Substitutions in a minibinder against a Neisseria DUF4878 protein

The target is a DUF4878 domain-containing protein from Neisseria, possibly a single domain of it, and the binder is a 90-residue helical miniprotein. Nothing here rests on binding measurements: every structure and every effect is a prediction.

Target sequence: MRILSKSLSTLAVMMLVACSGHSPEDTAKDFTQKSYEGDAEAVIAMIHFPDQEKNKPGVEDMLNGKVKAAVSQQKAYADEYGGIDEISADPAVISGENNDAAQVEVHIRFKQGETKDDNVRLIKTDDGWKVRL

Starting design: QVSRRDFSDPENRRTFRRLLREYARANPDSRAGRVFADALDDGADDESLFTLFVLLFGRDDNAEAQRELNGAYERLFGDYDSPFFRLLLQ

The starting design sits mainly on its helices 3 and 5. In helix 3, T51, L52 and L55 gather around target F49, while E47 forms a salt bridge with target R132. In helix 5, F84 lies against target F31, V43 and A70, and L88 against target K66, V67 and L133. Helix 2 adds a salt bridge from D42 to target K56. All substitutions are in the binder, and each step is compared with the current lead, the best design so far.

1. D42W/L55S makes predicted binding much weaker, and the variant has no reliable placement on the target. Tryptophan cannot replace the salt bridge from D42 to target K56, and a small, polar serine is a poor substitute for L55 among target F49, L63 and L133. Either loss could be responsible.

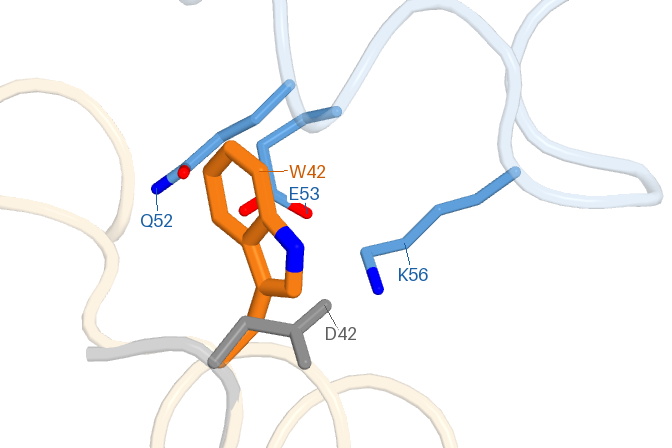
D42W, laid onto the earlier design's pose near target Q52, E53 and K56, with the old side chain gray, the new one orange and target residues blue. In every panel, a dashed line is a polar contact in that particular model; only those that persist from model to model count as bonds in the text.

2. A32W leaves computed binding about the same. The helix 2 alanine has no lasting contact, whereas tryptophan reaches target M62. The added surface brings no evident benefit, and the starting design remains the current lead.

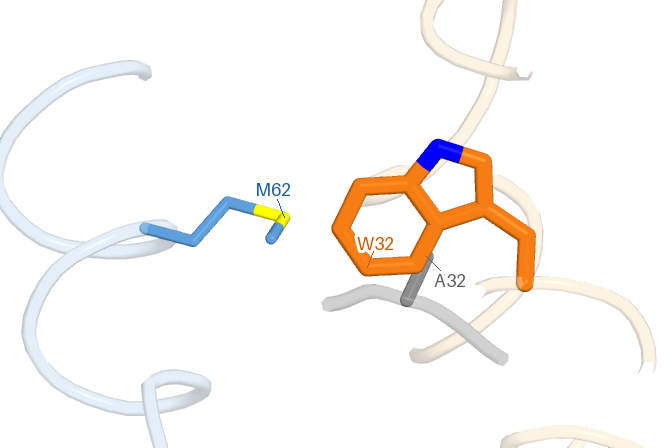
A32W beside target M62.

3. A39V/L56A is predicted to destabilize the complex severely, leaving the binding mode uncertain. A39 only grazes target E53 and K56, while L56 rests against target M62. Shortening the leucine may remove useful packing, and the branched valine may suit its helix poorly, but the effects cannot be separated.

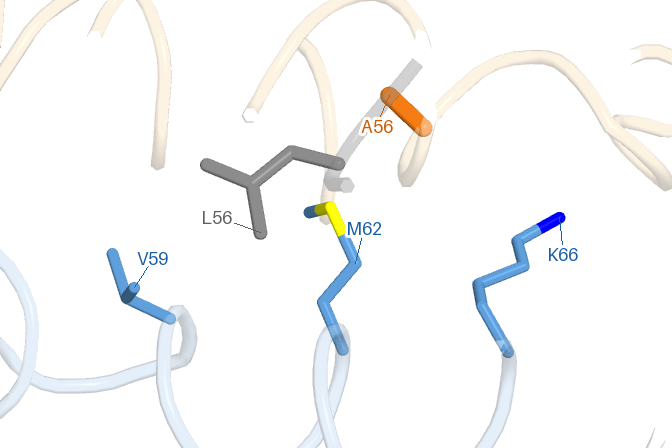
L56A with target V59, M62 and K66.

4. F7P/E47D is expected to enhance affinity and becomes the current lead. Proline gives up the faint contact of F7 with target R132. The shorter D47 keeps the salt bridge to that arginine without lying against it. Elsewhere, binder D6 pairs with target R121, and binder R13 hydrogen-bonds to the backbone of target L133. A stiffer loop or a better-placed carboxylate could explain the gain.

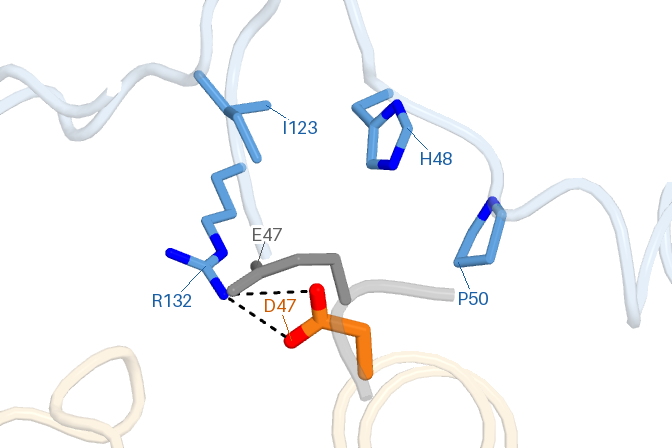
E47D among target H48, P50, I123 and R132.

5. With F50L, predicted binding hardly moves, so the current lead stays. Phenylalanine rests on target L133, which the smaller leucine only brushes. Binder D81 replaces D6 as the salt-bridge partner of target R121, and such rearrangements may offset the lost packing.

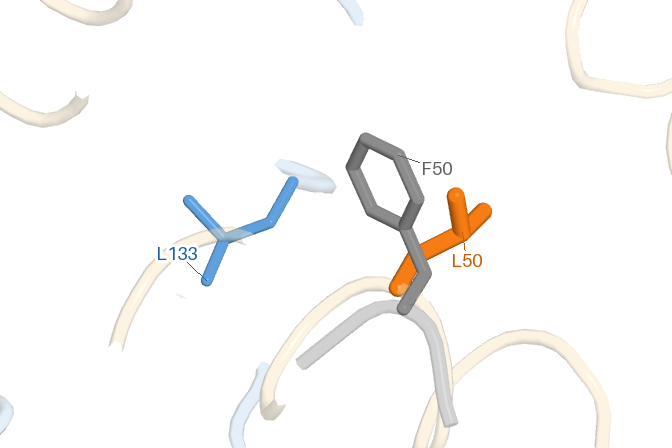
F50L next to target L133.

6. P83V has no clear effect on computed binding and is not kept. Valine preserves the contact with target D118 and adds a backbone hydrogen bond, plausibly through the amide hydrogen that proline lacks. An exposed bond competes with water, which may be why it earns little.

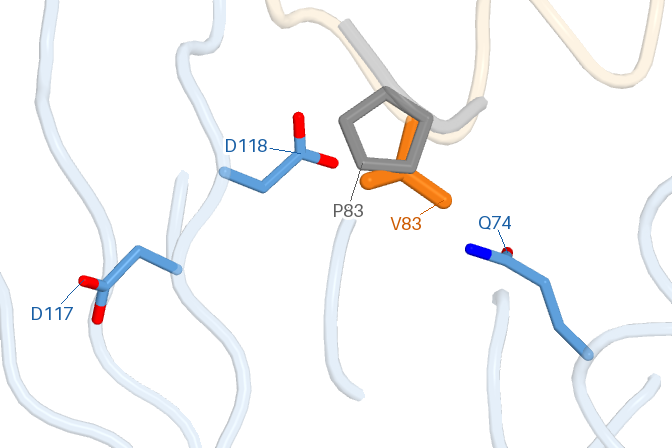
P83V near target Q74, D117 and D118.

7. After R13T, predicted binding is stronger, and this variant takes over as the current lead. Arginine hydrogen-bonds to the backbone of target L133 but puts positive charge near target R132; threonine does neither. Binder D47 now meets target H48, and binder F84 reaches target V71. Relief of repulsion may outweigh the lost bond in this setting.

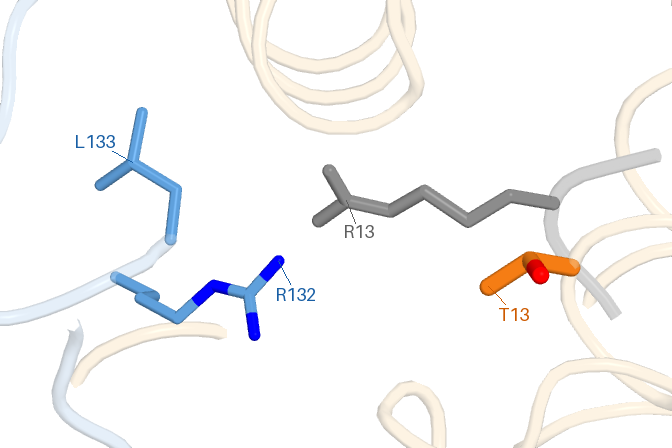
R13T with target R132 and L133.

8. T13R/L40F is expected to leave affinity roughly unchanged, and the current lead stands. The arginine returns near target R132 without its backbone hydrogen bond, and neither residue at position 40 holds a contact. Binder F50 and T51 regain contact with target L133 and F49, respectively, perhaps compensating for the charge.

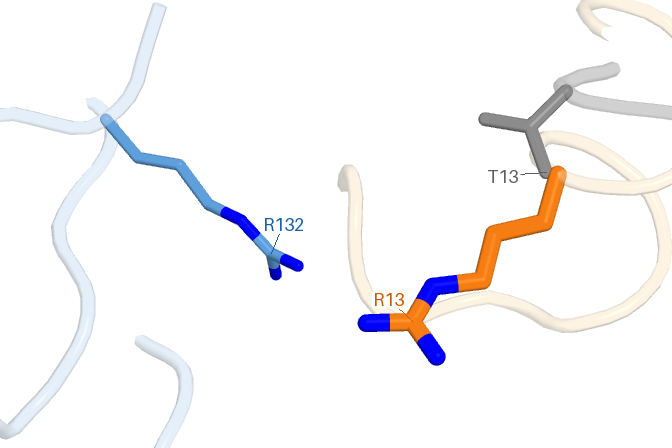
T13R beside target R132.

9. Computed binding goes down sharply with D47T/F84M, and no dependable complex emerges. Threonine lacks the charge that pairs D47 with target R132. Flexible methionine replaces a ring seated among target F31, V43, I47, A70 and V71. Both positions look like anchors, though the loss cannot be assigned to either.

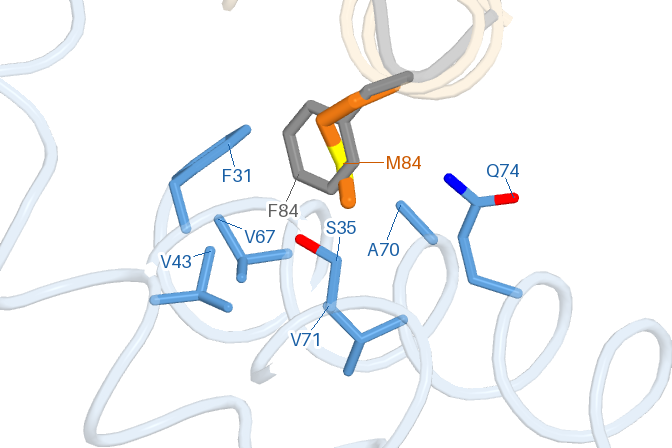
F84M amid target F31, V43, A70 and V71.

10. L55I/R59F is expected to reduce affinity. Isoleucine keeps the leucine's contacts with target V59, M62 and L63 and adds target F49. Phenylalanine removes a positive charge near target K66 and lies against target M62 and K66. These apparently favorable contacts do not explain the decline.

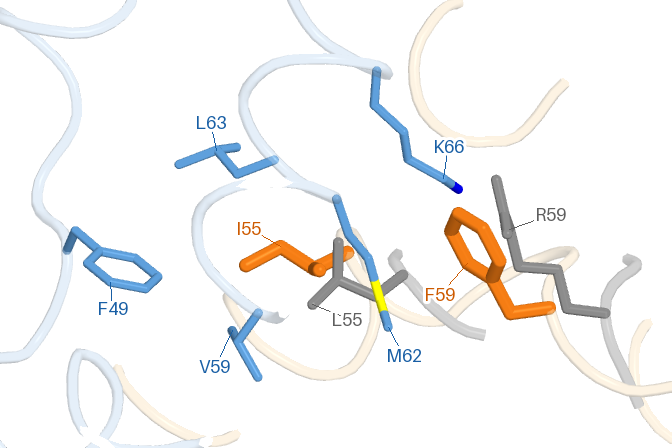
L55I and R59F with target F49, V59, M62, L63 and K66.

11. Predicted binding is far weaker with A44L/V54S. Both original residues are marginal to the interface; leucine now leans on target Q52, and position 54 makes a backbone hydrogen bond to target K66. However, binder S48 loses its hydrogen bond to target E53, and binder F84 leaves target V71. Serine might also undermine the packing of helix 3, but the cause is unclear.

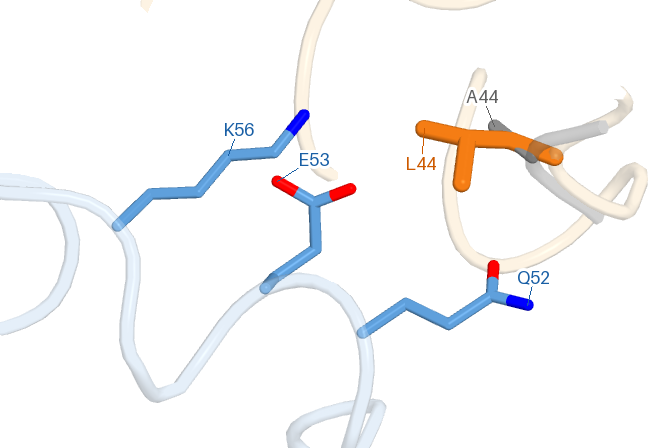
A44L near target Q52, E53 and K56.

12. T13R/F50M is predicted to stabilize the complex greatly and is carried forward as the current lead. Methionine settles against target L133, where phenylalanine had no lasting contact in the preceding lead. Arginine recovers its hydrogen bond to that residue's backbone, despite nearby target R121 and R132. Restoring arginine brought no gain in step 8, so methionine or the combination may be responsible, but F50M is never tested alone.

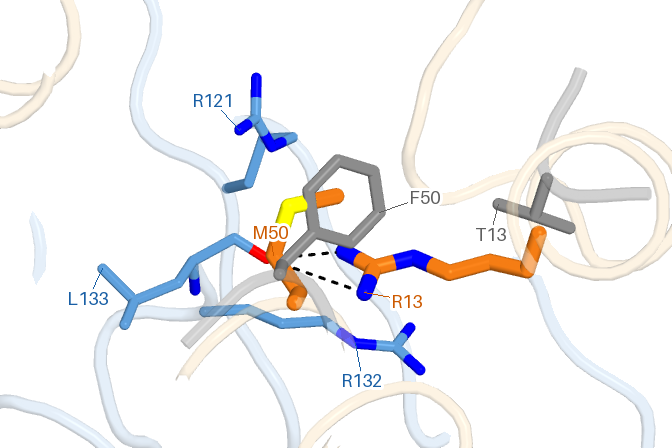
T13R and F50M with target R121, R132 and L133.

13. D47E/R59D sends computed binding steeply down. The longer glutamate keeps the salt bridge to target R132 and the contact with target H48, while spreading onto target P50 and R132. D59 removes the like charge near target K66 but finds no partner. Binder D6 loses its hydrogen bond to target Q103, yet the contacts hardly account for so large a drop.

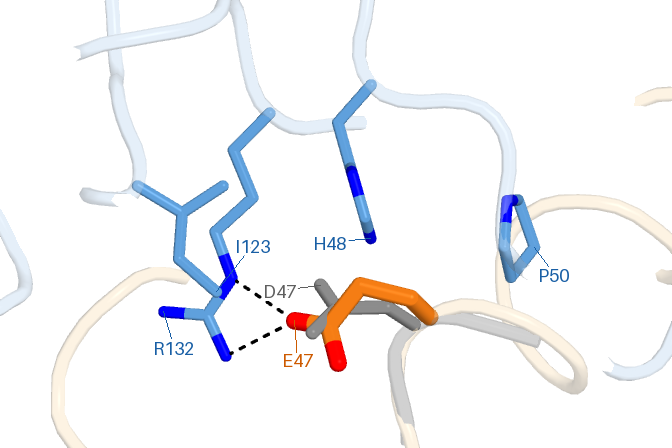
D47E among target H48, P50, I123 and R132.

14. P7L/L88Y is expected to reduce affinity drastically, with no convincing bound arrangement. P7 rests on target R121, while L88 fits against target K66 and V67 and makes a backbone hydrogen bond to the lysine. Tyrosine may be too bulky for that space, or leucine may loosen the loop at position 7.

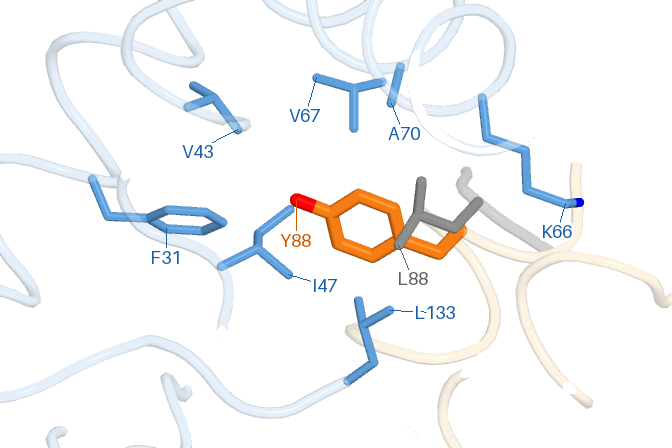
L88Y surrounded by target F31, V43, K66, V67, A70 and L133.

15. R59D alone is predicted to destabilize the complex. Reversing the charge near target K66 looks attractive, but aspartate forms no salt bridge. The arginine may serve the binder's own loop in a way that interface contacts do not reveal. The larger loss in step 13 suggests that D47E carries an additional cost.

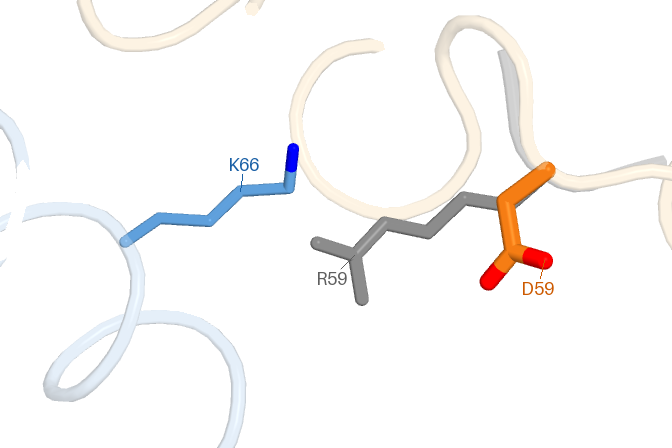
R59D beside target K66.

16. Predicted binding stays about level with A39N, which is not adopted. Asparagine turns a glancing contact with target K56 into a hydrogen bond. Meanwhile binder D6 loses target Q103 and binder T51 loses target F49, so gains and losses may cancel.

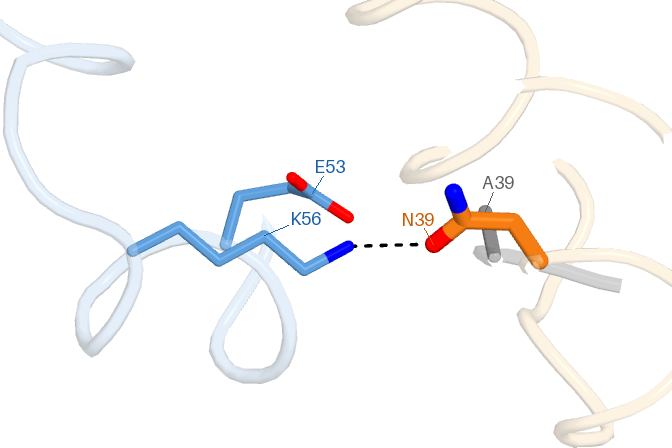
A39N near target E53 and K56.

17. With D45E/L87M, computed binding goes down. Glutamate keeps the backbone hydrogen bond to target Q52 and adds packing there. Methionine retains the leucine's contacts with target A70 and Q73 but loses target Q74. A poorer fit along that helix is plausible, although either substitution could contribute.

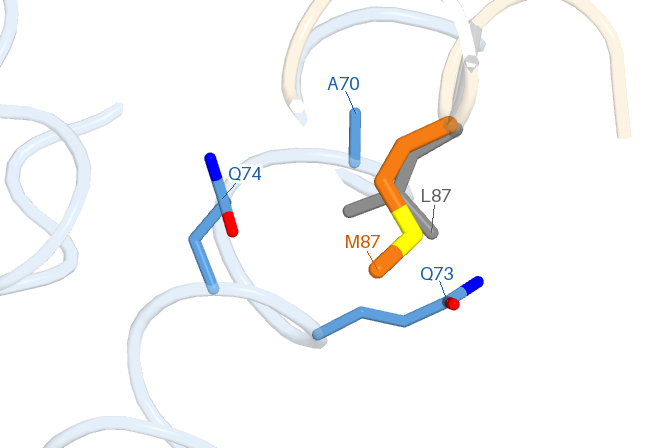
L87M against target A70, Q73 and Q74.

The best design overall comes from step 12. It differs from the start by F7P/E47D/F50M, with R13 restored. Its modelled interface is confident, and its predicted binding is much stronger than that of the starting design.

Final design: QVSRRDPSDPENRRTFRRLLREYARANPDSRAGRVFADALDDGADDDSLMTLFVLLFGRDDNAEAQRELNGAYERLFGDYDSPFFRLLLQ

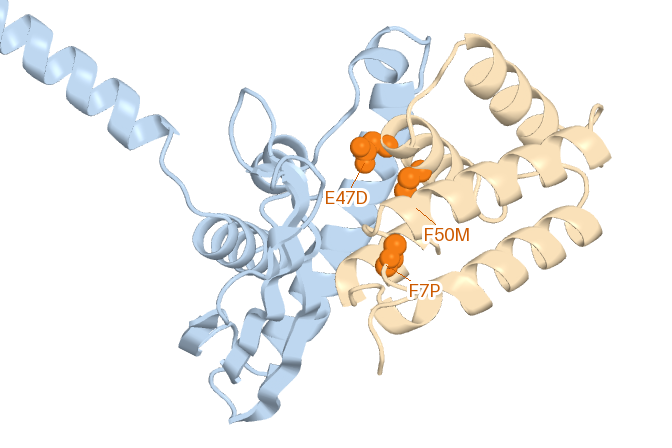
The whole final complex, with the target pale blue, the binder pale orange and side chains that differ from the start as orange spheres.

Against this target, the predictions favor a hydrophobic interface carried by helices 3 and 5. Binder F84 covers target F31, V43, I47 and A70; binder L55 meets target V59, M62 and L63; and binder L87 and L88 lie along the target helix from K66 to Q74. Around target L133, the favored arrangement combines flexible M50 with the hydrogen bond from binder R13. A short acidic side chain at position 47 suits target R132, alongside proline at position 7 near target R121.

The predictions argue against aspartate at position 59, despite the neighboring target lysine. They also suggest caution in shrinking L55 or L56, making V54 polar, enlarging L88, or replacing F84 or the charge at position 47, though all that evidence comes from paired substitutions. Extra contacts at positions 32, 39 and 83 offer no clear predicted advantage.